A glutamine on an exposed loop is the most distinctive residue of this site: its amide can both donate and accept hydrogen bonds, and both chains of the starting antibody reach for it. The target is a thioredoxin domain-containing protein from Candidatus Woesebacteria, and the binder is an Fv with a heavy chain (HC) and a light chain (LC). All structures and binding outcomes here are computed, not measured.

Target sequence: MNTPTVENASVAIDLTSEDHIEGKQEAAVTLIEYGDFQCPACAAYYPLIKQLHGDFPDNLKVVFRHYPLTQIHKNAHPAARSAEAANLQGKFWEMHDKLYEQQEEWSNLGDPKDKFVEYADSIGLDKDKFLEDYDSQTVKDRIAVDITSGDRLGVNATPTFYLDGVKLSSVKSYQEFKDMVIREIQSKASQ

Starting design: VH: QVQLVQSGAEVKKPGSSVKVSCKASGYTYTDYTIHWVRQAPGQGLEWMGVIYFYDGDTDYNQRFKGRVTITADESTSTAYMELSSLRSEDTAVYYCARGFGSSSAMDYWGQGTLVTVSS VL: DIVMTQTPLSLSVTPGQPASISCRSSRSLLDDDGLNYLHWYLQKPGQSPQLLIYKVSILNIGVPDRFSGSGSGTDFTLKISRVEAEDVGVYYCSQSVETPYTFGQGTKLEIK

The predicted pose of the binder on its target:
């Protein structure tokens, strides 16, 4: 039996209309990721999270919130800006996926902007609007909201996962992730 | 459990060097930084520099003018600070501290290493 | 270098009473991301410093909510709503907006 400690106690995390949700709004189980597009661990978890959502399409919604580790990942905030610029054209998740799938292409660039424009083009975005939004205060402010929400929860590393408000520790395999989601689905069904 | 454990106290002569170690455990190093901060007796805190475990990059307080070198051994999760050309005013407690990758706020500190420089 | 100036340098407080410490920076601590990089540390007698508050107002894990931080730009405040005996020590503000990172000179808090 693994009873939550103070660190793992359930917290109320309110979703807003601005949150990036993959899955059905009415899905009973919510997985929130505080993530950094330049983080190697986040990129490693990315295919697992995609598989997890695919295995529970009616019961699980996945939420991504920005938490760029800007003091160690020089291109993390630029990448977050590219995802939010894509969001302003309705394609947050397409850019999110491109950024993780192509992480090695842009992580070590001095200025990744041209590479992000390539990605924007490849997913069908208006390139001029993307560039205008990429440097906009609107995009920067949106990222700051997520950073602030993570700070208030004590997020200080990425990825950090919350499953229905419980901070997950040390998830080492897809099967472990899946078992946690199954237990949460079952818990909700018996309520 | 996050721990930063430093090497023991040292007594040094002026003109020599000291190398203090800081072994980190209980967390994933690539999301954090290690800072070095010193405190002379009865004085406040002075930032010396930082190392990034992820790529080994460093940044230094230029007040030390190349006398400080910070290194890391990723395989042992240990950071080192070497201060050369020691002077009596370098007598201080030397701390390592873990910094957040997001802000460089320092949430865990080592126990401190007293370095005494005397003739 | 950004100079951090604390006032007062010393406080003597009756247990249960509030305390307030001011920190001023010689330049703005507001970064391009719209956030202020101002942190507060406590060094208890004989101990290493510990993080209390980071980015102005975010309590570090385990820090009681009688501590709060506020401010922006160049003027910041740490408040303790009810001082307890365990709060004795030296309080430092610090900036991490540009290197070299710098600390205030410290505020010693004592119990009357």
């Amino acid at each position: 039996m693994n009873t939550p400690t103070v660190e793992n106690a359930s917290v109320a995390i309110d979703l807003t209309s601005e949150d990036h949700i993959e899955g059905k709004q009415e899905a009973a189980v919510t997985l929130i990721e505080y993530g950094d597009f330049q983080c190697p661990a986040c990129a490693a978890y990315y295919p697992l999270i995609k598989q997890l959502h695919g295995d529970f399409p009616d019961n699980l919604k996945v939420v991504f919130r920005h938490y760029p580790l800007t003091q160690i990942h020089k291109n993390a905030h630029p990448a977050a800006r590219s995802a939010e610029a894509a969001n302003l054209q309705g394609k947050f998740w397409e850019m999110h996926d491109k950024l993780y799938e192509q992480q090695e292409e842009w992580s070590n660039l001095g200025d990744p902007k041209d590479k992000f424009v390539e990605y924007a083009d490849s997913i069908g975005l208006d390139k001029d609007k993307f560039l205008e939004d990429y440097d906009s205060q609107t995009v920067k402010d949106r990222i700051a909201v997520d950073i602030t929400s993570g700070d208030r929860l004590g997020v200080n590393a990425t990825p950090t996962f919350y499953l229905d408000g419980v901070k997950l520790s040390s998830v080492k395999s897809y099967q472990e992730f899946k078992d946690m989601v199954i237990r949460e689905i079952q818990s909700k069904a018996s309520q | 459990q996050v721990q930063l454990v430093q090497s023991g106290a040292e007594v040094k002569k002026p003109g020599s060097s000291v190398k203090v170690s800081c072994k980190a455990s209980g967390y994933t190093y690539t999301d954090y930084t290690i800072h070095w901060v010193r405190q002379a007796p009865g004085q406040g805190l002075e930032w010396m520099g930082v190392i990034y475990f992820y790529d080994g990059d460093t940044d230094y307080n230029q007040r030390f003018k190349g006398r400080v070198t910070i290194t890391a051994d990723e395989s042992t999760s240990t950071a080192y600070m070497e201060l050369s050309s020691l002077r009596s005013e370098d007598t201080a407690v030397y701390y390592c501290a873990r910094g957040f990758g997001s802000s460089s706020a320092m949430d865990y500190w080592g126990q401190g290493t007293l370095v005494t420089v005397s003739s | 270098d950004i100079v951090m100036t604390q006032t007062p340098l010393s406080l003597s407080v009756t247990p249960g009473q509030p305390a307030s410490i001011s920190c001023r920076s010689s330049r703005s601590l507001l970064d391009d991301d719209g956030l202020n990089y101002l942190h507060w540390y406590l060094q208890k007698p004989g101990q290493s410093p510990q993080l209390l508050i980071y980015k102005v107002s975010i309590l570090n894990i385990g820090v009681p909510d009688r501590f709060s931080g506020s401010g922006s730009g160049t003027d910041f405040t740490l408040k303790i709503s009810r001082v307890e005996a365990e709060d004795v020590g030296v309080y430092y503000c610090s900036q991490s907006v540009e290197t070299p990172y710098t600390f205030g000179q410290g505020t010693k808090l004592e119990i009357k």

Numbering runs sequentially along each chain. The glutamine is target Gln71, which hydrogen-bonds to HC Ser104 and LC Tyr101. Nearby, HC Tyr32 and Phe100 meet target Asn156, while LC Lys55 and Ile58 meet a helix at target Asp151. Each trial mutates the reference, meaning the best design so far, which at first is the starting design.

## Trial 1: HC I34V and F100W

In your opinion, do HC I34V and F100W push affinity up or down?

Prediction: Down.

HC Ile34, in CDR-H1, has no lasting contact with the target, while Phe100, in CDR-H3, rests against target Asn156. The variant cannot be placed reliably, so its contacts are unknown. Tryptophan may be too bulky here, but shortening Ile34 could also disturb the loop's support.

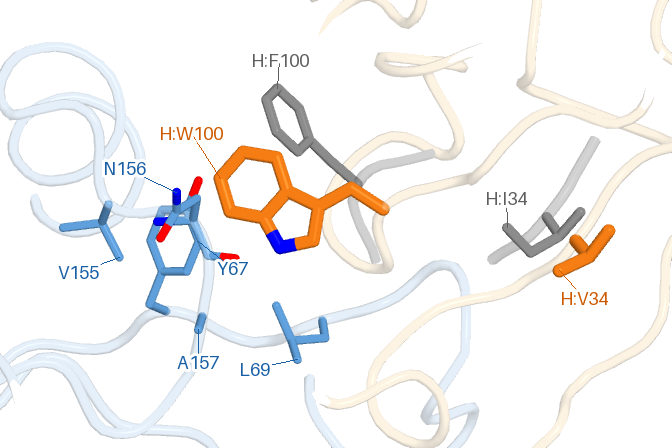
HC F100W and I34V near target Tyr67, Leu69 and Asn156, with old side chains gray, new ones orange and target residues blue. These views use one predicted model apiece and draw its polar contacts as dashes; the text counts only contacts that most of the models share.

## Trial 2: HC F100N and S102I

Which binds more strongly, the reference or the variant with HC F100N and S102I?

Prediction: The reference, by a wide margin.

Asparagine replaces the ring that lies against target Asn156. Isoleucine removes the hydroxyl of HC Ser102, a residue that touches and hydrogen-bonds to target Tyr67. No dependable pose emerges, and either mutation could be responsible.

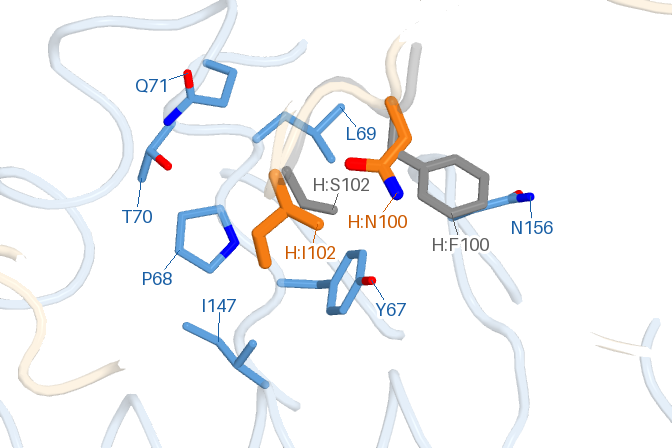
HC S102I and F100N with target Tyr67, Gln71 and Asn156.

## Trial 3: HC D107G

How should HC D107G rank against the reference?

Prediction: Far below it.

HC Asp107 only grazes target Asn156, yet with glycine the binding mode becomes uncertain. So slight a contact does not explain the loss. An aspartate at the base of CDR-H3 often helps shape the loop, and flexible glycine may let it loosen.

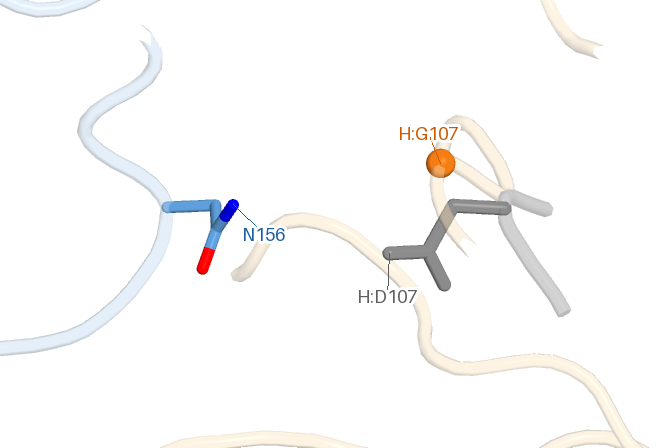
HC D107G with target Asn156.

## Trial 4: LC K55H

Does LC K55H improve, impair or maintain binding?

Prediction: It likely impairs binding severely.

LC Lys55, in CDR-L2, forms a salt bridge with target Asp151. Histidine is shorter and mostly uncharged at neutral pH, and the variant finds no convincing placement. This single mutation suggests that the site needs lysine's reach and positive charge.

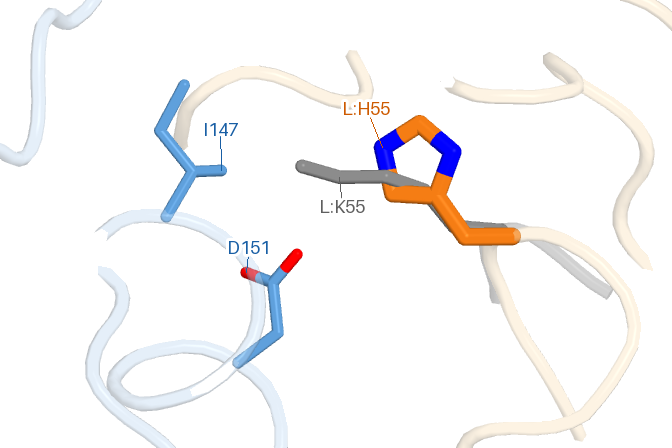
LC K55H with target Ile147 and Asp151.

## Trial 5: HC Y32F and G101D

Would you expect HC Y32F and G101D to raise or lower affinity?

Prediction: Lower it, sharply.

HC Tyr32 hydrogen-bonds to target Asn156 and leans on target Ala157; phenylalanine keeps the ring but lacks the hydroxyl. HC Gly101 bonds backbone to backbone with target Thr70 and Gln71, a close approach that may leave no room for aspartate. The variant's pose is unresolved, and the effects cannot be separated.

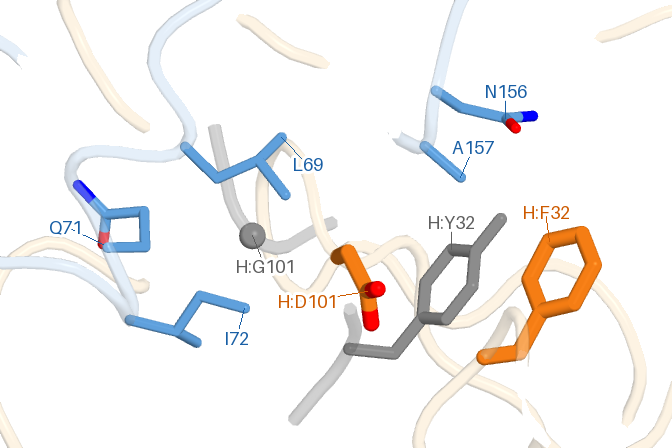
HC G101D and Y32F with target Leu69, Gln71, Asn156 and Ala157.

## Trial 6: HC G101L and S103H

Which holds the target more strongly, the reference or the variant with HC G101L and S103H?

Prediction: The reference, by far.

Both mutations add bulk to CDR-H3, where Gly101 pairs with the target backbone and Ser103 just brushes target Gln71. No trustworthy complex results. Crowding against the target loop is a plausible cause, from either position.

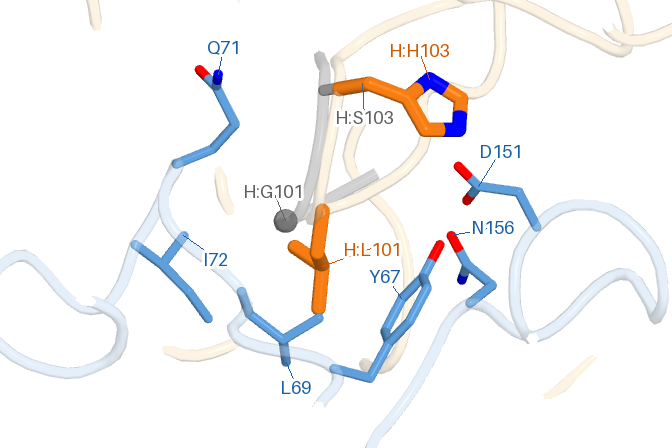
HC G101L and S103H with target Tyr67, Leu69 and Gln71.

## Trial 7: HC Y32F and G101S

Where does the variant with HC Y32F and G101S rank against the reference?

Prediction: Far below it.

Serine is a modest addition beside target Thr70 and Gln71, yet the pose is again uncertain. Perhaps only glycine fits at HC 101. However, Y32F again removes the hydroxyl facing target Asn156, and glycine is never replaced alone, so the case stays open.

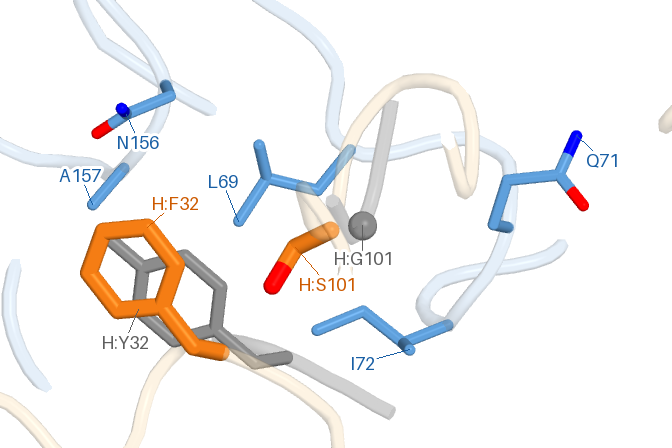
HC G101S and Y32F with target Gln71, Asn156 and Ala157.

## Trial 8: HC D31S

Would you estimate that HC D31S improves, impairs or maintains binding?

Prediction: It likely improves binding.

HC Asp31, in CDR-H1, only skims target Leu69, Ile72, Ala157 and Thr158. Serine settles against Ala157 and hydrogen-bonds to the backbone of Thr158. A small neutral hydroxyl probably suits this largely nonpolar patch better than a carboxylate, which is costly to strip of water. D31S joins the reference.

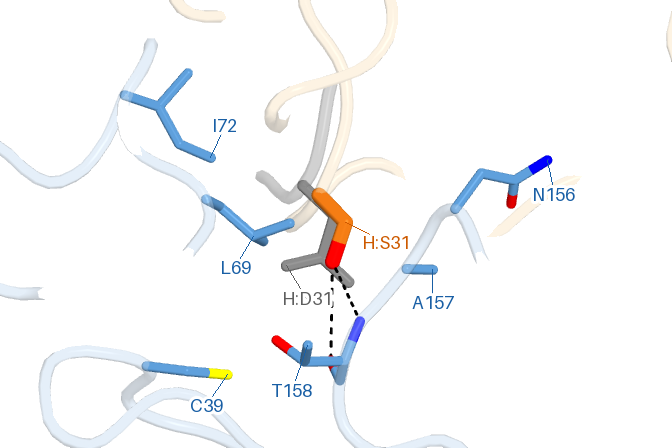
HC D31S with target Leu69, Ile72, Ala157 and Thr158.

## Trial 9: HC F100Q and LC D33N

Do HC F100Q and LC D33N move affinity up or down?

Prediction: Up.

HC Gln100 lies against target Asn156 as phenylalanine did, so that contact needs no aromatic ring. In CDR-L1, Asp33 hardly reaches target His77 and Ala144, whereas Asn33 touches and hydrogen-bonds to His77. LC Tyr37 also gains contact with target Gln71. Amides may suit these polar partners, though neither mutation can claim the gain alone. Both are carried forward.

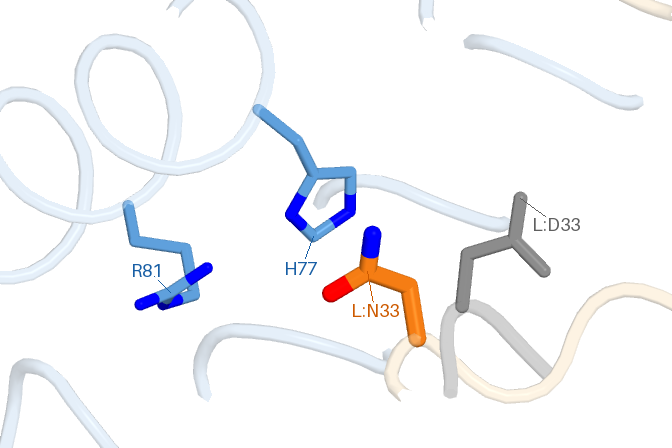
LC D33N with target His77 and Arg81.

## Trial 10: LC N33D and Y37R

Which is the stronger binder, the reference or the variant with LC N33D and Y37R?

Prediction: Neither; they look equivalent.

LC Asp33 still touches target His77 but loses the hydrogen bond. LC Arg37 keeps tyrosine's hydrogen bond to target Thr70 while giving up its packing on Gln71, and LC Tyr54 gains contact with target Asp151. These shifts may cancel, or each may matter little. The reference stays.

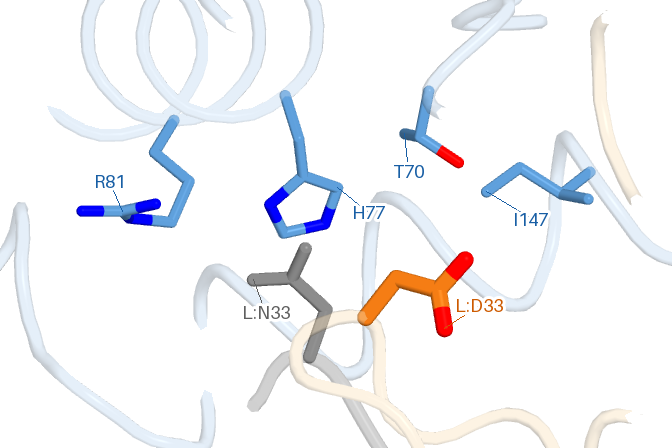
LC N33D with target Thr70, His77 and Arg81.

## Trial 11: LC N33D and Y54R

How should the variant with LC N33D and Y54R be ranked?

Prediction: About level with the reference.

LC Tyr54, a framework residue, scarcely meets target Asp151. Arginine forms a salt bridge with it and hydrogen-bonds to the backbone of target Val155. Meanwhile LC 33 loses its bond to target His77, HC Ser102 its backbone bond to target Thr70, and HC Tyr32 and LC Tyr37 their packing on target Asn156 and Gln71, respectively. The losses may offset the new salt bridge, and neither mutation is kept.

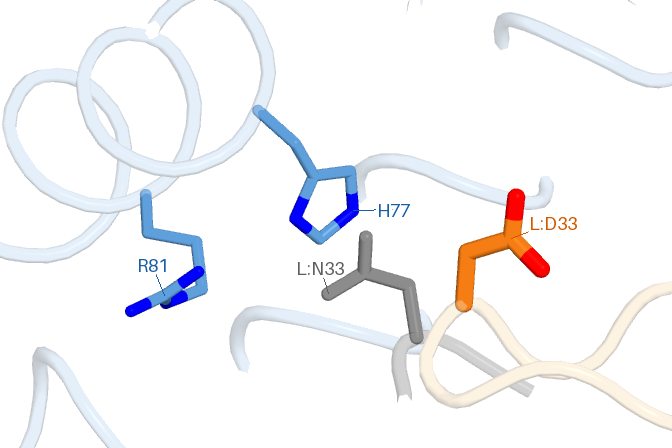
LC N33D with target His77 and Arg81.

## Trial 12: HC S103Q and LC D32V

Do HC S103Q and LC D32V improve, impair or maintain binding?

Prediction: They likely impair it greatly.

HC Ser103 sits at the fringe of target Gln71, and LC Asp32 at the fringe of target Lys140. The variant has no reliable pose, which these faint contacts do not explain. Glutamine could crowd CDR-H3, or branched, nonpolar valine could distort CDR-L1.

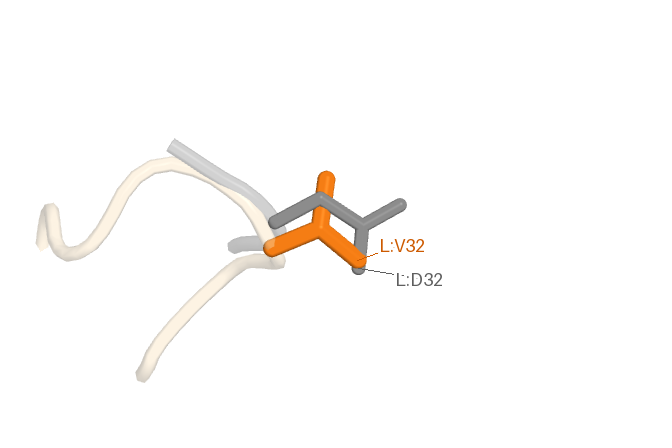
LC D32V, with the variant laid onto the earlier design's pose and no target residue close enough to draw.

## Trial 13: LC L35F and I58V

What do you think LC L35F and I58V do to affinity?

Prediction: They raise it.

LC Leu35, in CDR-L1, makes no consistent contact, but phenylalanine lies against Ala144 and Ile147 on the target helix. LC Val58 keeps isoleucine's contact with target Asp151. A ring covering a nonpolar surface is the likelier source of the gain, although the mutations are not tested separately. Both enter the reference.

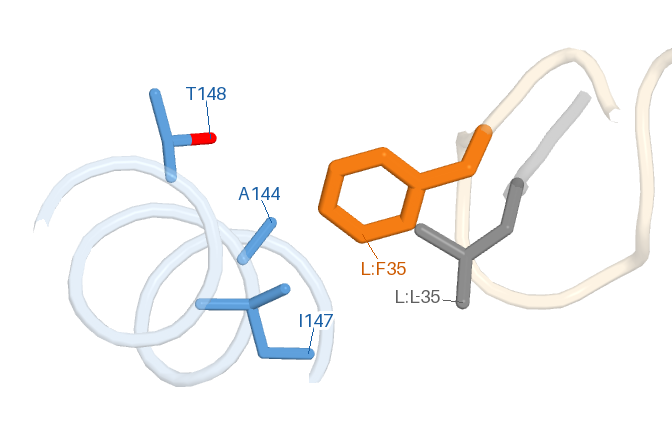
LC L35F with target Ala144, Ile147 and Thr148.

## Trial 14: LC F35K

Does the reference or the LC F35K variant bind more strongly?

Prediction: The reference, by a large margin.

Lysine abandons target Ala144 and Ile147 and only grazes Asp151. The whole pose shifts: HC Gly101 loses its backbone bonds to target Thr70 and Gln71, and HC Ser31 leaves target Ala157. HC Thr30, Ser31 and Tyr54 make new contacts with target Pro159, Thr158 and Ala41, respectively, apparently without compensating. A charge seems poorly suited to this nonpolar patch.

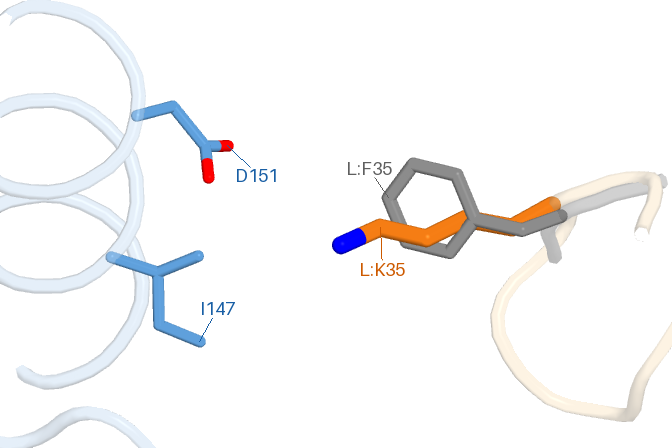
LC F35K with target Ile147 and Asp151, the old binder laid onto the new pose.

## Trial 15: HC T30E and LC D32Q

Where would you rank the variant with HC T30E and LC D32Q?

Prediction: Roughly level with the reference.

Before and after, HC 30 only skirts target Ile72, and LC 32 does the same at target Lys140. Both positions probably stay exposed to water, where these polar substitutions change little. Neither is kept.

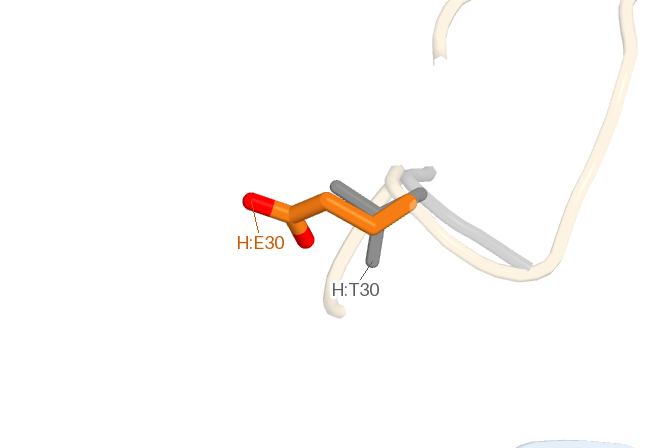
HC T30E, with no target residue close enough to draw.

## What this target wants

The best design comes from trial 13 and carries HC D31S and F100Q with LC D33N, L35F and I58V. It is predicted to bind far better than the start, with a confidently modelled interface.

Final design: VH: QVQLVQSGAEVKKPGSSVKVSCKASGYTYTSYTIHWVRQAPGQGLEWMGVIYFYDGDTDYNQRFKGRVTITADESTSTAYMELSSLRSEDTAVYYCARGQGSSSAMDYWGQGTLVTVSS VL: DIVMTQTPLSLSVTPGQPASISCRSSRSLLDDNGFNYLHWYLQKPGQSPQLLIYKVSVLNIGVPDRFSGSGSGTDFTLKISRVEAEDVGVYYCSQSVETPYTFGQGTKLEIK

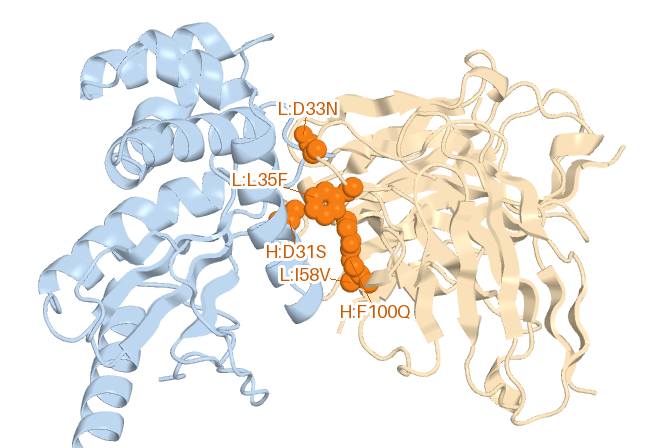
The final complex, with the target pale blue, the binder pale orange and side chains that differ from the start as orange spheres.

The predictions favor a compact CDR-H3 against the target's Tyr67 to Ile72 loop: glycine at HC 101 for backbone pairing, and serines at HC 102 to 104. HC Ser104, LC Tyr37 and LC Tyr101 surround target Gln71, while HC Tyr52 and Tyr54 cover target Ile72. Around target Asn156 to Thr158, they favor a small hydroxyl at HC 31, with tyrosine at HC 32 and glutamine at HC 100.

On the target helices, they favor lysine at LC 55 for Asp151 and a nonpolar ring at LC 35 for Ala144 and Ile147. Asparagine at LC 33 suits target His77, though it appears less essential.

They argue against shortening and neutralizing LC Lys55, putting a charge at LC 35, or replacing HC Asp107 with glycine. Enlarging HC 101 to 103 or removing the HC Tyr32 hydroxyl also looks risky, though that evidence comes only from paired mutations.